The target is dUTP diphosphatase from Caudoviricetes: MQLNVKRNSPHAVMPTYATEGSACFDIYAIAARPDERNNAIYLETGLVFEIPEGYALMIYSRSGQGFKNDTRLSNCVGIIDSDYTGEVAIKLVCDRPTGEYPPIDLTKAQAQAMLVPVPRVVLTEVDTVKKTARGANGFGSTDNKKA

The starting binder is a nanobody, numbered sequentially along the chain like the target: QVQLVESGGGLVQAGDSLRLSCAASGRTFGLLSAGWFRQALGKEREFVAVINLSGGTTYYTDSVKGRFTISRDNAKNTVYLQMNSLKPEDTAVYYCARAFAIVPNPILFDRNFYYWGQGTQVTVSS

The predicted pose of the binder on its target:
Amino acid sequence: MQLNVKRNSPHAVMPTYATEGSACFDIYAIAARPDERNNAIYLETGLVFEIPEGYALMIYSRSGQGFKNDTRLSNCVGIIDSDYTGEVAIKLVCDRPTGEYPPIDLTKAQAQAMLVPVPRVVLTEVDTVKKTARGANGFGSTDNKKA
Amino acid sequence: QVQLVESGGGLVQAGDSLRLSCAASGRTFGLLSAGWFRQALGKEREFVAVINLSGGTTYYTDSVKGRFTISRDNAKNTVYLQMNSLKPEDTAVYYCARAFAIVPNPILFDRNFYYWGQGTQVTVSS
């Protein structure tokens, strides 16, 4: 399956999978600047993705940033719709109580992403839903099930 | 707010040395790169030297390699440019600047340096 990528700058880095087993491809940035939030950094990628209809691009934090630097995407998960034709941006925050900016090293990937099929639904209001063995029971309700 | 104050400029003769200083104050967290840029009369501003404040990696434009040395004192939030063997071509306004990232490639310097000083004049007469 092909995903077309346009570089809006000759300095933009084409995304790559780090290994054969990688679920996400890595996204690099070319610029870092503060935004109006004191502990947040806006990152320009220079990348535009031509996302096929029926899919979305999901952008996630990298585990190393989270574990080592308490750093995450401001919006948790970036959702890039198939009709979005703008440049992808990344905004990172640091969760440390000192209010420090996340440390940014532009030699490394700043986020990771995967293309996900997203079925569109017709939302239909109903008065009742079908019964199941689980019913309204959650939170491990089947753990005590007697056969 | 971040404030950058340059000092050490002046008028010198070719072959002389000067040392520029740049003190940073205010909210300096996350300013991981520092640099010196210069603008000669009628020319575009160009990078001179950049240092990664964490690891100490340095970059120099070709025309100053071997003559200029960038250094830092992280405890004083100060960056220095030692300029030796000065030439008339080094005449320019020198600007101190800071960036919010480790920036690995001189091509990216222009878009990453966010805070700037007001500049100090260096004039080298023949």

All structures and binding outcomes here are computed predictions, not measurements.

Q: Would you expect I102P/R111N to help this binder engage the target?

A: No, it is predicted to hinder engagement severely, leaving no reliable pose. In CDR3, I102 makes backbone-to-backbone hydrogen bonds with target I104 and L106, while R111 forms a salt bridge with target E44. Proline lacks a backbone NH and asparagine lacks charge, so either replacement could remove an anchor. The starting design remains the template, the best so far.

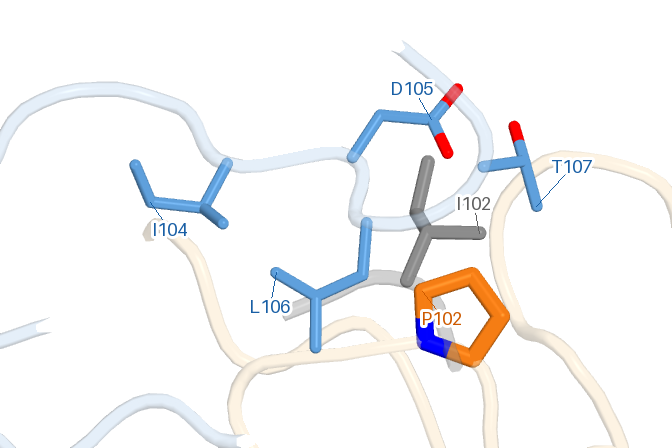
I102P beside target I104, D105, L106 and T107, with the old side chain gray, the new one orange and target residues blue. Only one of the repeated predictions is pictured each time, with dashes for its possible hydrogen bonds; the discussion ignores those that don't recur across predictions.

Q: Would R27T/A101M help or hurt the interaction with the target?

A: Hurt, badly, in the prediction, which finds no dependable pose. R27 in CDR1 hydrogen-bonds to the backbone of target N38 and G99, a reach threonine probably cannot match. A101 in CDR3 nestles against target I104 and L106, where methionine may be too large. The template stays.

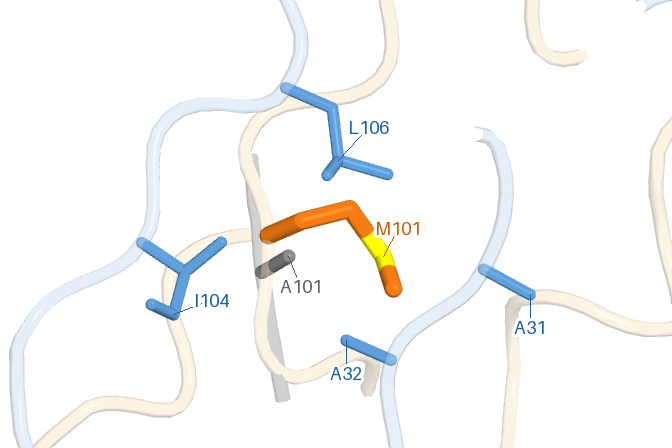
A101M with target A31, A32, I104 and L106.

Q: Does the binder bind the target better with F100V/I107L?

A: Yes, it is predicted to bind better. In CDR3, V100 keeps phenylalanine's contacts with target P34, I41 and Y101 and adds A32 and R33, perhaps because a compact side chain settles closer. L107 touches target H11 as isoleucine does, and binder R27 gains a hydrogen bond to target Y101. Both replacements enter the template.

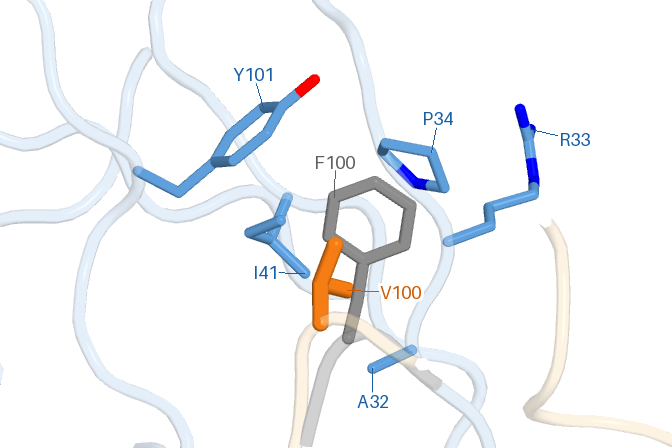
F100V with target A32, R33, P34, I41 and Y101.

Q: Would L32F/V100R strengthen how the binder grips the target?

A: No, the modelled grip is far weaker, and no trustworthy pose emerges. L32 in CDR1 rests on target P103, where a rigid ring may fit poorly. Arginine at binder position 100 brings a long, charged chain to a largely nonpolar patch beside target R33, itself positive. Neither replacement is kept.

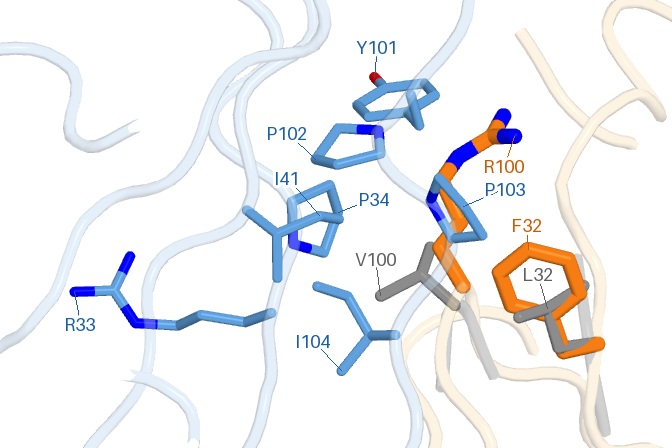
L32F/V100R with target R33, P34, I41, Y101, P103 and I104.

Q: Would you expect P106R/Y114N to help this binder engage the target?

A: Yes, the prediction is that it helps. In CDR3, P106 has no lasting contact, whereas R106 hydrogen-bonds to the backbone of target H11. N114 preserves tyrosine's packing on target P34 and bonds to the backbone of target A32, while binder N112 gives up its own bond there. Reaching exposed backbone groups plausibly explains the gain, and this design becomes the template.

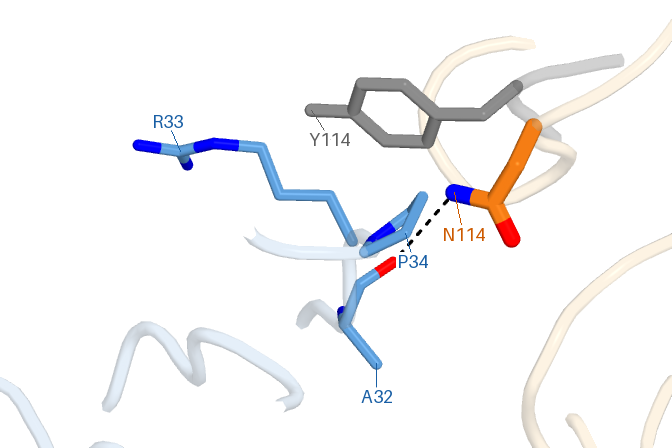
Y114N with target A32, R33 and P34.

Q: Would A101S/L107R help or hurt the interaction with the target?

A: Hurt, and heavily, by prediction, with the pose now uncertain. Serine is small but puts a hydroxyl against hydrophobic target I104 and L106. Arginine introduces charge where binder L107 packs against target H11, I30 and L106. Either could spoil a nonpolar contact, and the template is unchanged.

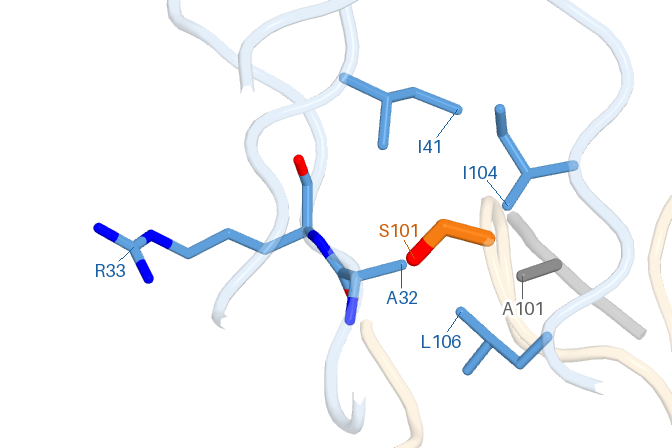
A101S, laid onto the earlier design's pose, with target A32, R33, I41, I104 and L106.

Q: Does the binder bind the target better with N112D/Y115W?

A: No, predicted binding is much worse, and the binder cannot be placed reliably. N112 in CDR3 hydrogen-bonds to the backbone of target I30 and lies against A31. Aspartate loses the amide's ability to donate such a bond. Binder Y115 only grazes target P34 and Y101, so tryptophan's part is unclear. Both replacements are dropped.

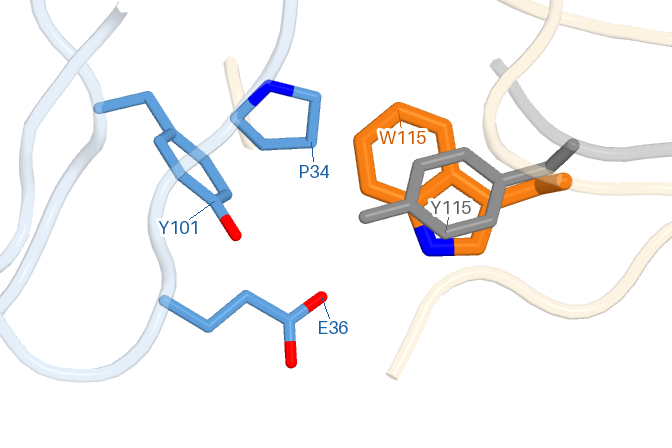
Y115W with target P34, E36 and Y101.

Q: Would G55D/V103L strengthen how the binder grips the target?

A: Yes, it strengthens modelled binding. Position 55 in CDR2 makes no steady contact before or after. In CDR3, the longer L103 reaches target L106, which V103 does not. Binder Y115 also gains packing on target P34 and a hydrogen bond to E36, although binder V100 leaves target R33 and binder L107 leaves target L106. The new leucine contact may contribute, but is not tested alone. Both replacements join the template.

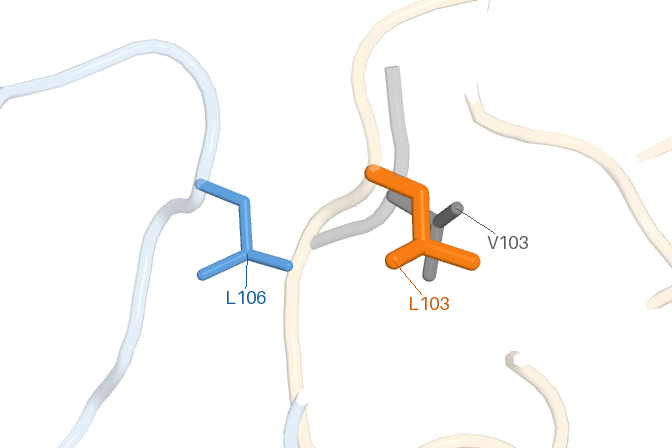
V103L with target L106.

Q: Would you expect P104F/R106H to help this binder engage the target?

A: No, it should greatly hinder engagement, according to the prediction. In CDR3, F104 touches target L106 and T107 as proline does. H106 still bonds to target H11, though through its own backbone, and binder R111 loses a backbone hydrogen bond to target R33. These shifts hardly explain so large a drop; proline may have been holding the loop in shape. The template stands.

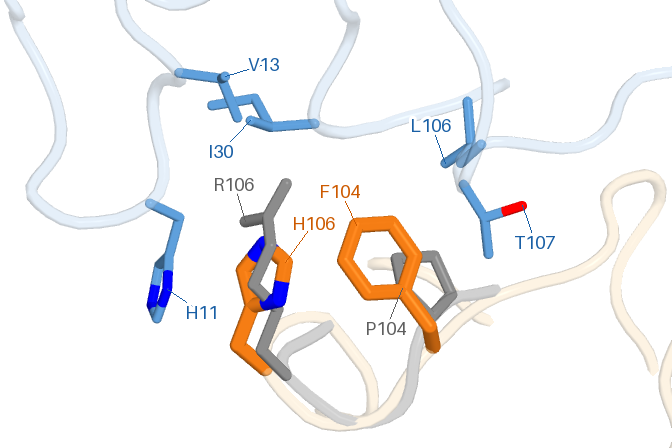
P104F/R106H with target H11, V13, I30, L106 and T107.

Q: Would L32K/N112Q help or hurt the interaction with the target?

A: Hurt, as modelled. K32 abandons leucine's contact with target P103. Q112 keeps the bond to the backbone of target I30 but no longer packs on A31. Binder L107 gains a backbone bond to target H11, yet binder L103 and P104 come off target L106, and P104 also off T107. Lost packing is the likely cost, and neither replacement carries forward.

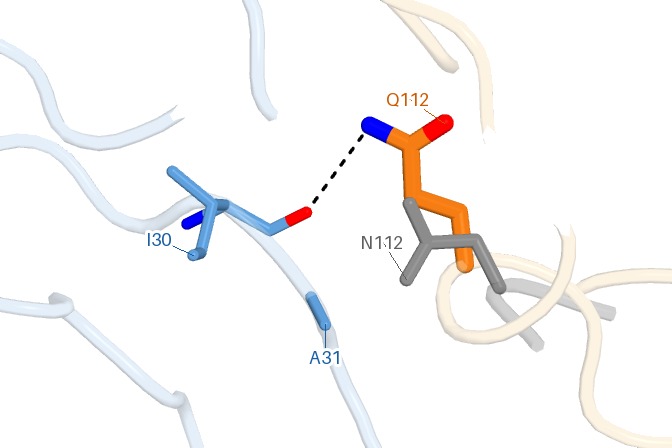
N112Q with target I30 and A31.

Q: Does the binder bind the target better with I102L/N114S?

A: No, worse binding is predicted. L102 retains the backbone pairing with target I104 and L106 and the contact with D105. S114 still touches target P34 but loses the bond to the backbone of A32, perhaps because serine is too short. Binder R111 also loses its backbone bond to target R33. The template is retained.

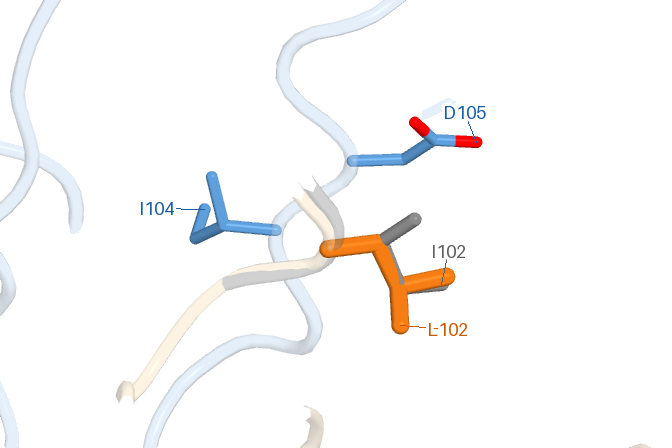
I102L with target I104 and D105.

Q: Would A101F/Y115E strengthen how the binder grips the target?

A: No, it sharply weakens the predicted grip. F101 adds target A32 to alanine's contacts, but binder V100 loses that same residue and binder R27 detaches from target Y101, suggesting crowding. E115 forfeits tyrosine's packing on target P34 and its hydrogen bond to E36, whose negative charge may repel glutamate. The design is set aside.

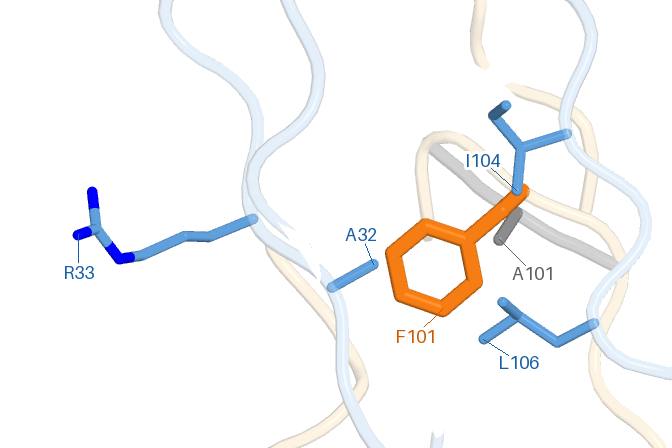
A101F with target A32, R33, I104 and L106.

Q: Would you expect A101I/N112K to help this binder engage the target?

A: No, engagement is predicted to suffer greatly, with no credible pose. Branched isoleucine may not fit where alanine meets target I104 and L106. Lysine puts a long, charged chain where asparagine sits close against target I30 and A31. The two effects cannot be separated, and the template stays.

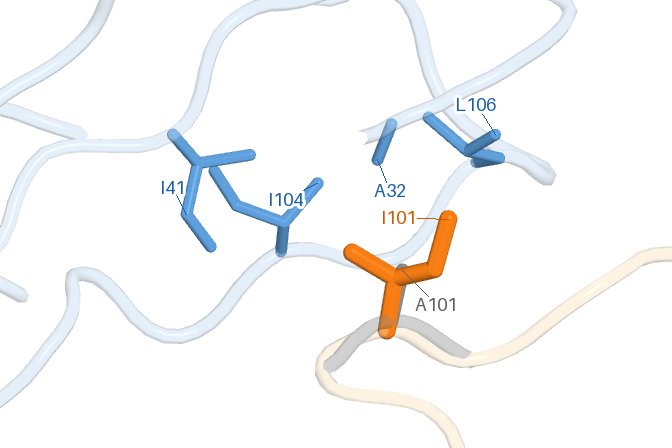
A101I with target A32, I41, I104 and L106.

Q: Would L107V/F109N help or hurt the interaction with the target?

A: Hurt, the prediction says. V107 still touches target H11 and I30, but N109 in CDR3 loses phenylalanine's packing on H11. Binder L103 also slips off target L106. Less hydrophobic cover seems to outweigh a new backbone bond from binder R106 to target H11. Neither replacement is adopted.

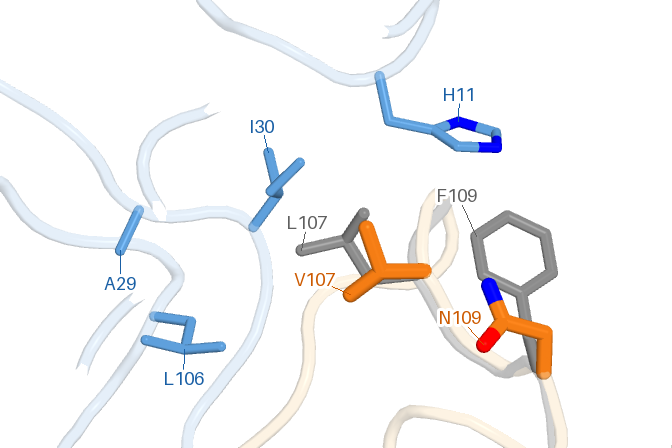
L107V/F109N with target H11, A29, I30 and L106.

Q: Does the binder bind the target better with L107V/N112L?

A: No, computed binding is worse. Here V107 touches target H11 but not I30. L112 cannot make asparagine's side-chain hydrogen bond and only brushes target I30, A31 and L106. Binder R106 and R111 lose their bonds to target H11 and R33, respectively, and binder P104 leaves target L106, suggesting a looser CDR3 overall. The template holds.

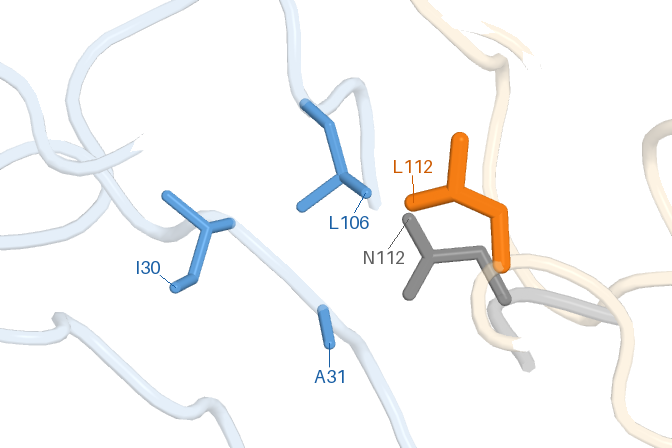
N112L with target I30, A31 and L106.

Q: Would A101M/N114Q strengthen how the binder grips the target?

A: No, the predicted grip is much weaker. Q114 preserves asparagine's contacts with target A32 and P34. M101 spreads onto target A32, while binder V100 loses that contact, binder R27 loses its bond to target Y101, and binder L107 replaces L103 against target L106. As with phenylalanine at 101, extra bulk may displace neighbors. Both replacements are discarded.

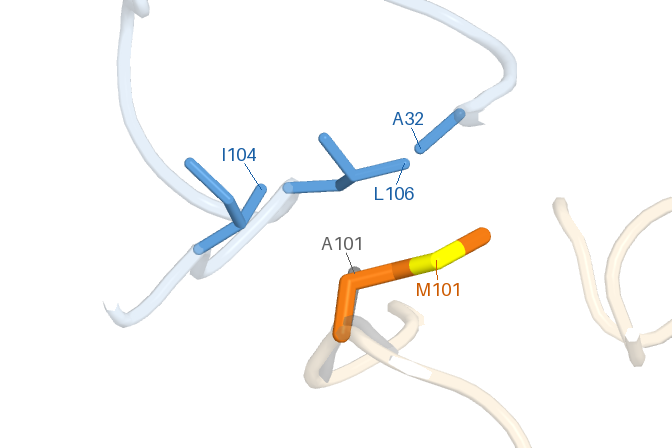
A101M with target A32, I104 and L106.

The best design overall carries G55D/F100V/V103L/P106R/I107L/Y114N. It has a confidently modelled interface and is predicted to bind far better than the starting design.

Its sequence is: QVQLVESGGGLVQAGDSLRLSCAASGRTFGLLSAGWFRQALGKEREFVAVINLSDGTTYYTDSVKGRFTISRDNAKNTVYLQMNSLKPEDTAVYYCARAVAILPNRLLFDRNFNYWGQGTQVTVSS

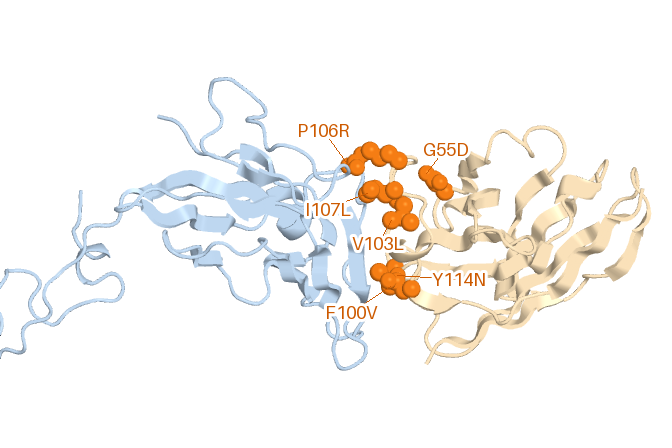
The whole final complex, with the target pale blue, the binder pale orange and side chains that differ from the start as orange spheres.

The predictions favor a binder whose CDR3 carries most of the interface, although paired replacements leave each individual preference an inference. At its core, binder I102 pairs backbones with target I104 and L106, flanked by compact V100 and tiny, nonpolar A101. Binder L103 and P104 cover target L106, while binder L107 and F109 supply hydrophobic packing around target H11. In CDR1, L32 rests on target P103 and R27 reaches target Y101.

Polar side chains are favored where they meet a specific partner: binder R106, N112 and N114 with the backbone of target H11, I30 and A32, respectively, binder R111 with the charge of target E44, and binder Y115 with target E36.

The predictions argue against proline at binder position 102, against charge at the nonpolar positions 32, 100 and 107, and against giving up P104 or the aromatic contacts of F109 and Y115. Above all, they favor leaving binder A101 and N112 alone, since every design that changes either falls behind its template.